Researcher: The site on this SANT/Myb domain from Hexamita inflata is mostly helical, with greasy side chains lying among amides and charges. How can a binder cover the former without stranding the latter away from water?

The target sequence: MQIQEQLLENIQLIQTVHVVYHQILDIQHKDAMRRRWTKSEDDLLRLAIHIFGSDDLTKLSSVVLSKSEKQIYFRLRYINANENVLSSILNQ

The starting 90-residue minibinder: QISAKEFLKKAEEEDKKEEKKGKVDKKSSKAFRIMLESFEIFLNFIDDVYPEAPSKKQKRILRRVKRKLTRNARRLIRQRRREERRRRRR

Predicted starting complex, target first:
Amino acid sequence: MQIQEQLLENIQLIQTVHVVYHQILDIQHKDAMRRRWTKSEDDLLRLAIHIFGSDDLTKLSSVVLSKSEKQIYFRLRYINANENVLSSILNQ
Amino acid sequence: QISAKEFLKKAEEEDKKEEKKGKVDKKSSKAFRIMLESFEIFLNFIDDVYPEAPSKKQKRILRRVKRKLTRNARRLIRQRRREERRRRRR
Repeated sequence: MQIQEQLLENIQLIQTVHVVYHQILDIQHKDAMRRRWTKSEDDLLRLAIHIFGSDDLTKLSSVVLSKSEKQIYFRLRYINANENVLSSILNQ
Repeated sequence: QISAKEFLKKAEEEDKKEEKKGKVDKKSSKAFRIMLESFEIFLNFIDDVYPEAPSKKQKRILRRVKRKLTRNARRLIRQRRREERRRRRR
């Protein structure tokens, strides 16, 4: 119970960071970076999978707010098709 | 006072040792380690965003979130250590 409440608070706090991130991308005209998956974004996805499992795209997107549900779906398919990437993402 | 990331790493190592010794159940240790992972990943994300923020207001917002996450992490770890000591009976 208390751990779940803290996880929810942490997710809410990171949503504030995502707002700043999107403002930066808009100001710096870095729309191409919106399509790319950075290490930090892959780490966020790994965490979301650890918390929620991989079946609920809406819940995954609540943690990886820099990406759409469609982008997350294709990233999961790419990861599942590539054993080395899957091992890197899901190991810890 | 050590950095937040170092503090989190030491807490994870301590929890893994306690689980291996059988002093905490596996389900509770997994939930705690997922919580530690969230702090680490979120702090790293903030650190990635911070140097790119062009305004003082944006940097201040990021510092505030980082401080809140750090305080929450230290509080949770101290609470877990207190529960462990009570279980051992001093």

Modeller: Every structure and binding effect we discuss is computed rather than measured. Each round swaps binder residues and is compared with the reference, the best design so far.

Researcher: Assume valine in place of Leu69, which lies in helix 3 against the target's Asn10 and Leu13. Is binding predicted to drop?

Modeller: Yes, sharply. No reliable bound structure emerges, so the new contacts are unknown. Valine is shorter and less comfortable in helices, and either could matter.

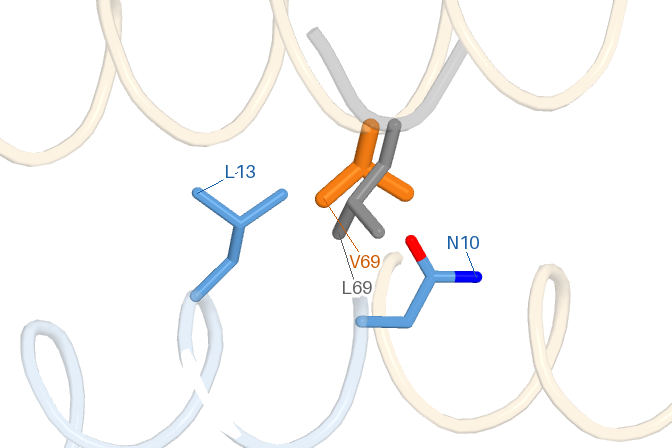
Valine in place of Leu69 near target Asn10 and Leu13, with the old side chain gray, the new one orange and target residues blue. The close-ups each come from a single predicted structure, whose polar contacts are dashed; some don't hold up in repeat predictions, and the text doesn't count them.

Researcher: Phe39, in helix 2, touches target Gln6 and Asn10. Does methionine in its place gain or lose affinity?

Modeller: It loses predicted affinity. Methionine keeps target Gln6 but not Asn10, and binder Glu37 loses its hydrogen bond to target His50. A flat ring probably covers those amides better.

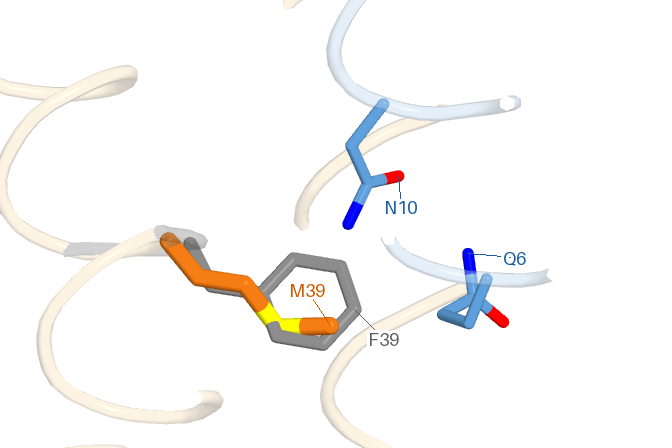
Methionine in place of Phe39, beside target Gln6 and Asn10.

Researcher: Take glutamate in place of loop residue Pro54, which grazes target Ile24 and Ile27. In helix 3, add histidine in place of Gln58, which touches target Val20 and hydrogen-bonds to Gln23, and phenylalanine in place of Leu76, which has no lasting contact. Is binding raised, lowered or preserved?

Modeller: Raised, in the prediction, so this becomes the reference. His58 keeps those contacts and adds target Ile24, Phe76 reaches target Ile3, and Glu54 brushes target Gln28. The rings may bury more greasy surface, though no swap can be credited alone.

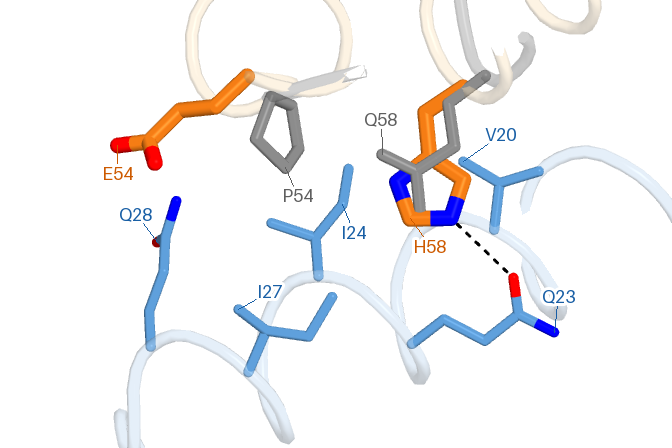
Histidine in place of Gln58 and glutamate in place of Pro54, with target Val20, Gln23, Ile24, Ile27 and Gln28.

Researcher: In helix 2, Ser38 meets target Leu47, while Phe45 covers target Ile14, Val17, His18 and Leu44. Can I order leucine in place of each without losing binding?

Modeller: No, expect a large drop. Leu38 adds target Leu7, but Leu45 touches only target Ile14 and Ser40. Either losing the broad ring or crowding position 38 could be responsible.

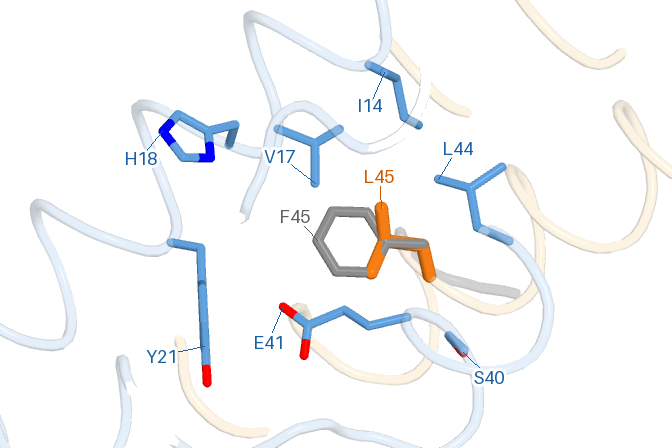
Leucine in place of Phe45, among target residues including Ile14, Val17, His18, Ser40 and Leu44.

Researcher: Does glutamine in place of Glu54, the loop residue skimming target Gln28, bring stronger binding?

Modeller: No, predicted binding roughly matches the reference, and Glu54 stays. Glutamine skims the same residue, suggesting the charge matters little.

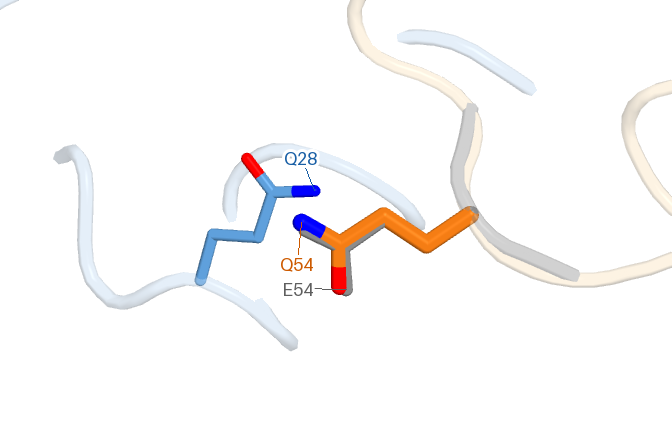
Glutamine in place of Glu54, near target Gln28.

Researcher: In helix 2, Glu37 touches target Leu47 and hydrogen-bonds to His50. Glu52 has a salt bridge to target Lys30 and a backbone hydrogen bond to Gln28. Valine in place of Glu37 with leucine in place of Glu52: gain, loss or wash?

Modeller: A predicted gain, and both join the reference. Val37 meets target Ile89, while Leu52 keeps the backbone bond and settles against target Tyr21 and Met33. Together, the nonpolar contacts seem to outweigh the lost polar ones.

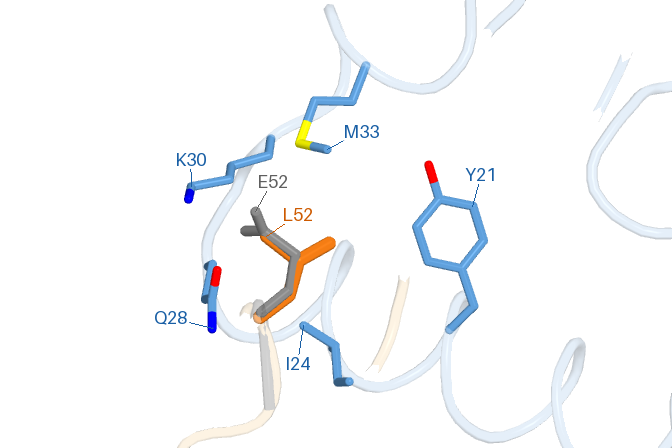
Leucine in place of Glu52, with target Tyr21, Ile24, Gln28, Lys30 and Met33.

Researcher: Assume tyrosine in place of Phe42, the helix 2 residue nestled among target Leu7, Asn10, Ile14, Leu44 and Leu47. Is binding predicted to drop?

Modeller: Yes, steeply. Tyrosine loses target Leu7 and Leu47. Its hydroxyl is probably hard to accommodate in this largely greasy pocket.

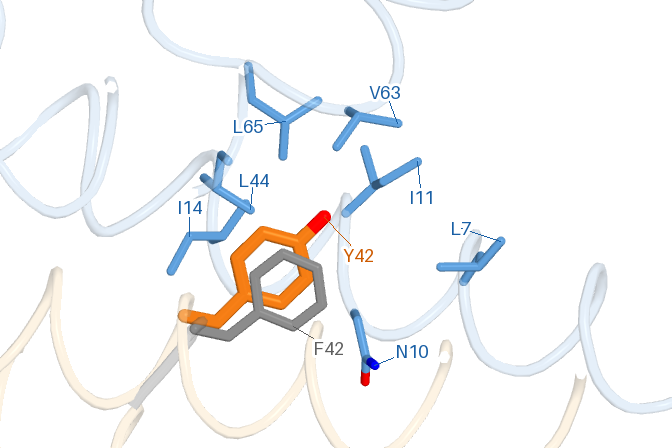
Tyrosine in place of Phe42, among target residues including Leu7, Asn10, Ile14 and Leu44.

Researcher: Does methionine in place of Phe42, in that same pocket, lose or gain affinity?

Modeller: Neither, as modelled, so Phe42 stays. Methionine touches only target Asn10 and Ile14, so contacts alone don't explain the tie. The pocket may need nonpolar character more than a ring.

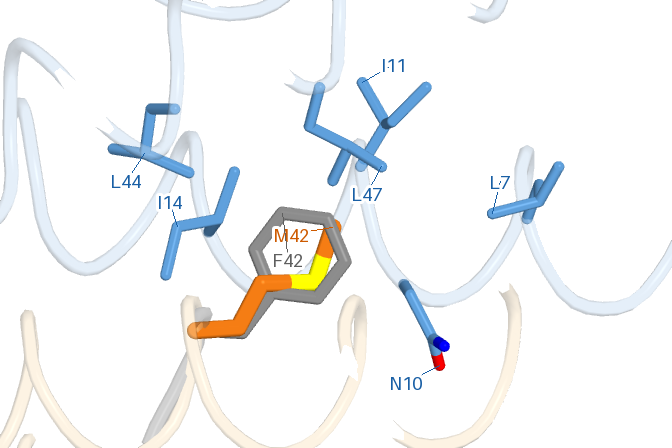
Methionine in place of Phe42, with target Leu7, Asn10, Ile11, Ile14, Leu44 and Leu47.

Researcher: Glu13, in helix 1, makes no stable target contact. Does lysine in its place raise, lower or preserve binding?

Modeller: It roughly preserves predicted binding and isn't kept. Lysine finds no partner either, which probably makes the charge reversal harmless.

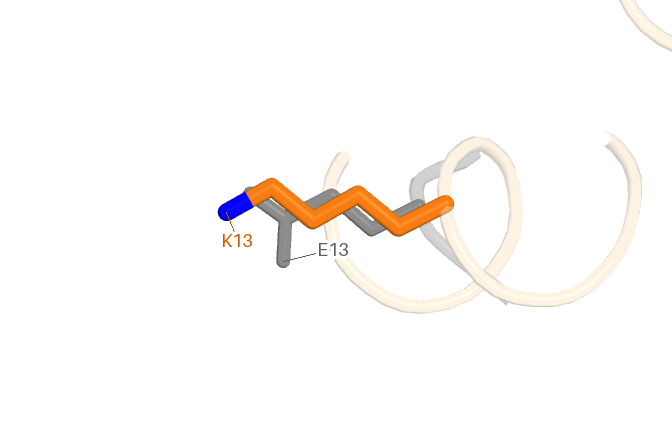
Lysine in place of Glu13, with no target residue close enough to draw.

Researcher: Along helix 2, Ser38 touches target Leu47, Asn44 grazes target Ser40, and Ile46 rests on target Val17. Can I safely order alanine in place of Ser38, aspartate in place of Asn44 and methionine in place of Ile46?

Modeller: No, binding is expected to drop. Ala38 adds target Leu7 and Asp44 still grazes Ser40, but Met46 hardly reaches Val17. Binder Phe39 and Phe76 also lose target Gln6 and Ile3, respectively. Looser packing may be the cause, though the swaps can't be separated.

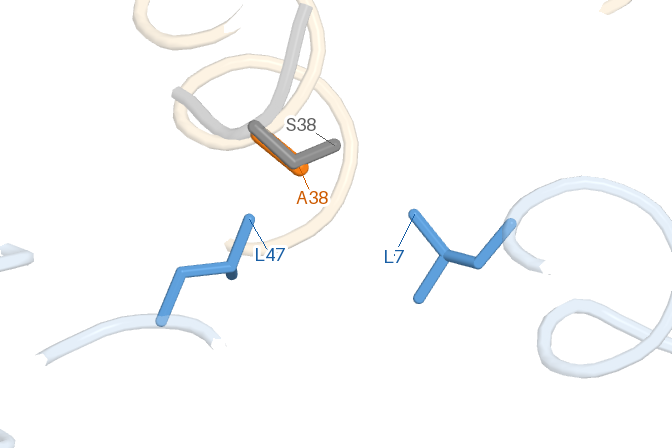
Alanine in place of Ser38, beside target Leu7 and Leu47.

Researcher: Ile34 in helix 2 touches target His50, Phe39 covers target Gln6 and Asn10, and Glu83 in helix 3 brushes target Gln2. Is binding stronger with valine in place of Ile34, glycine in place of Phe39 and aspartate in place of Glu83?

Modeller: No, predicted binding weakens greatly. Val34 only grazes target His50, and the other two hold no contact. Glycine removes the ring and can loosen a helix, which fits the earlier loss at position 39, but all three may contribute.

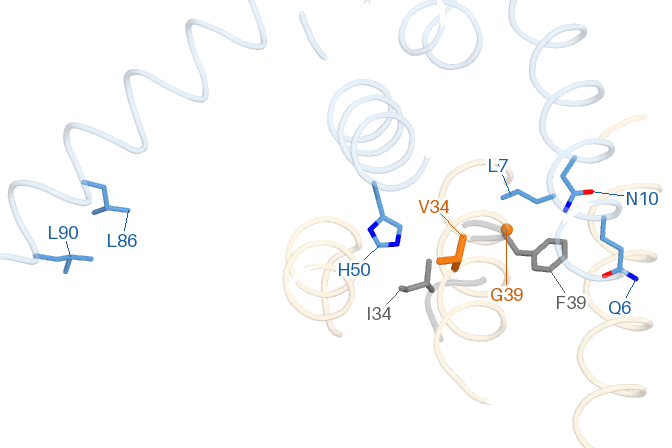
Valine in place of Ile34 and glycine in place of Phe39, near target residues including Gln6, Asn10 and His50.

Researcher: Quick check on valine in place of Ile77, a helix 3 residue without a regular target partner: gain, loss or wash?

Modeller: A computed gain, so Val77 enters the reference. It has no regular partner either, and the contacts don't explain the improvement.

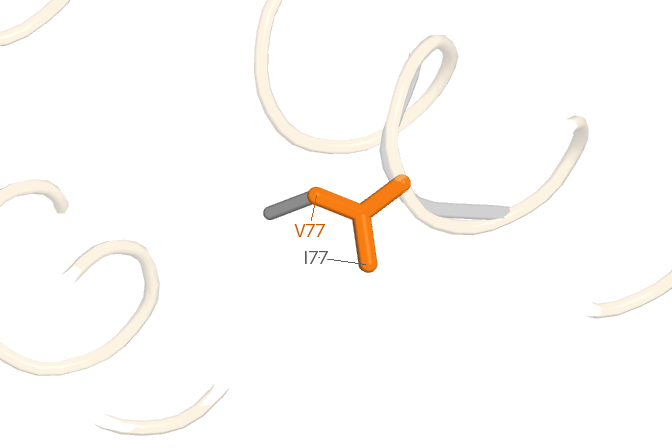
Valine in place of Ile77, with no target residue near enough to show.

Researcher: Assume methionine in place of both Gln1, at the tip with no settled contact, and Glu40, in helix 2 grazing target Gln92. Is binding predicted to drop?

Modeller: Yes, heavily. Neither methionine engages the target. Binder Lys30 loses target Leu86, and binder Val37 loses target Ile89 and Gln92. The hold on the target's tail seems to slip, though this round can't say which swap is responsible.

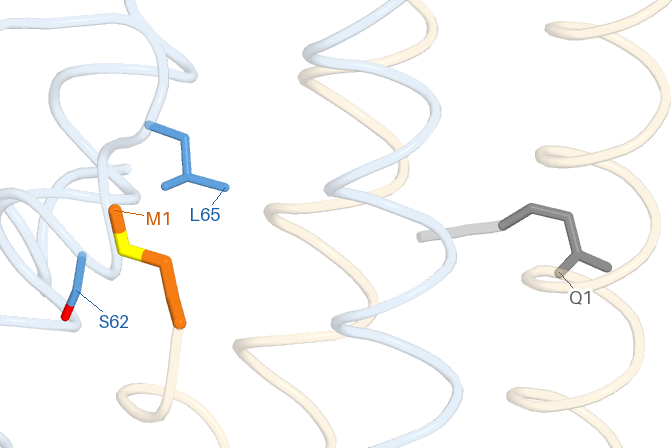
Methionine in place of Gln1, with the old binder overlaid on the new pose near target Ser62 and Leu65.

Researcher: In helix 2, Met35 touches target Ile3, Gln6 and Leu7, and Ile41 touches target Asp43 and Leu44. Does leucine in place of Met35, with valine in place of Ile41, gain or lose affinity?

Modeller: It loses modelled affinity. Both keep their partners and Val41 adds target Leu47, while binder Lys30 and Ile34 lose target Leu86 and His50, respectively. These mixed shifts offer no clear explanation.

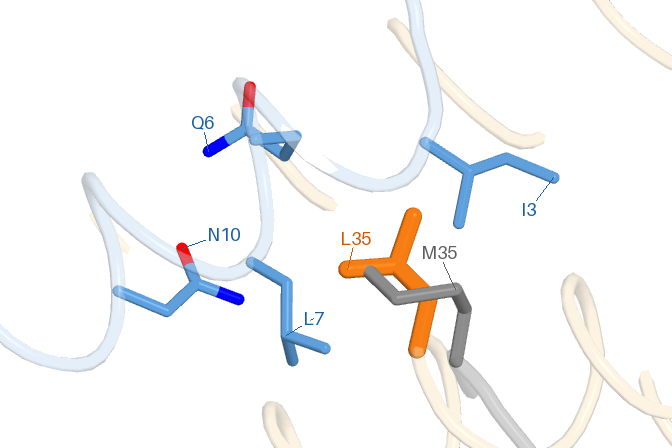
Leucine in place of Met35, with target Ile3, Gln6, Leu7 and Asn10.

Researcher: Consider tyrosine in place of helix 2's Phe32 and glutamine in place of terminal Arg90, neither in lasting target contact, plus methionine in place of pocket residue Phe42. Is binding raised, lowered or preserved?

Modeller: Predicted binding is about preserved, and the reference stands. Tyr32 and Gln90 stay unengaged, and Met42 again touches target Asn10 and Ile14, supporting the idea that the pocket tolerates it.

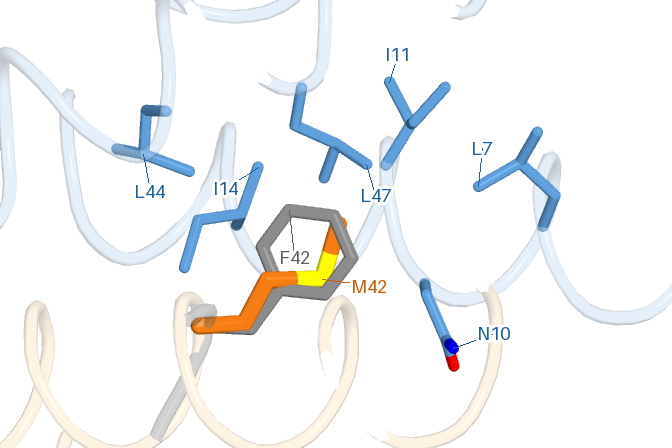
Methionine in place of Phe42, amid target Leu7, Asn10, Ile11, Ile14, Leu44 and Leu47.

Researcher: Can I order just methionine in place of Glu40, which brushes target Gln92, without losing binding?

Modeller: No, a large drop is predicted, so this swap alone could account for the earlier paired loss. Met40 has no stable contact, and the same tail contacts vanish. Binder Ala4, Lys5 and Leu8 now meet target Asp43, Glu83 and His50, respectively, suggesting a different pose. Glutamate may help set the binder's orientation.

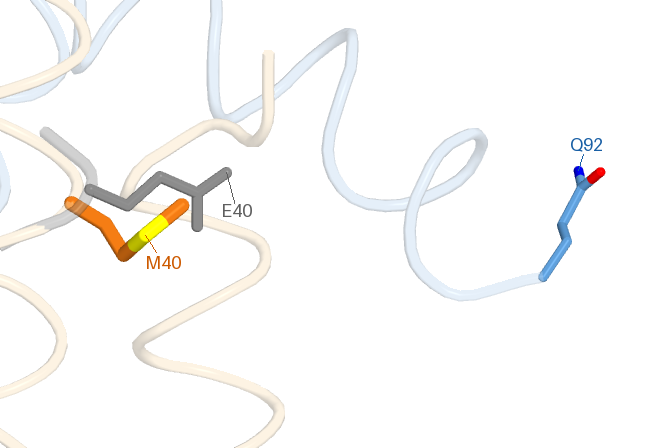
Methionine in place of Glu40, near target Gln92.

Researcher: Which design comes out best?

Modeller: The one carrying Val37, Leu52, Glu54, His58, Phe76 and Val77. It is predicted to bind far better than the start, with a confidently modelled interface.

Its sequence: QISAKEFLKKAEEEDKKEEKKGKVDKKSSKAFRIMLVSFEIFLNFIDDVYPLAESKKHKRILRRVKRKLTRNARRFVRQRRREERRRRRR

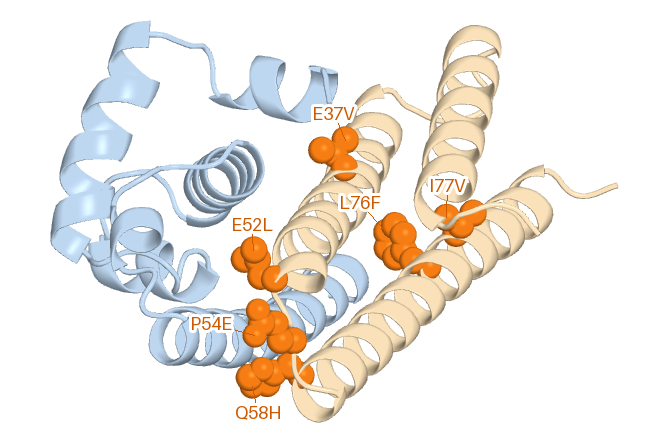
The final complex, with the target pale blue, the binder pale orange and side chains that differ from the start as orange spheres.

Researcher: What does this target want from a binder?

Modeller: The predictions favor two helices presenting a mostly nonpolar face. At its center, binder Phe39 and Leu69 cover target Asn10, Phe45 spans target Ile14, Val17 and Leu44, and position 42 takes phenylalanine or methionine.

Around that core, they favor nonpolar Val37 and Leu52 and the rings of His58 and Phe76, though these arrive in groups. Binder Asp48, His58, Asn72 and Arg75 supply hydrogen bonds to target Ser40, Gln23, Asn10 and Gln6, respectively. Glu40 and Val77 are favored despite little or no direct contact, while binder positions 13 and 54 tolerate the charge changes tried.

They argue against tyrosine at binder position 42, valine at 69, and methionine at 39 or 40. Less certainly, since the evidence comes from combined swaps, they also discourage shrinking Phe45 or disturbing Met35, Ile41 and Ile46.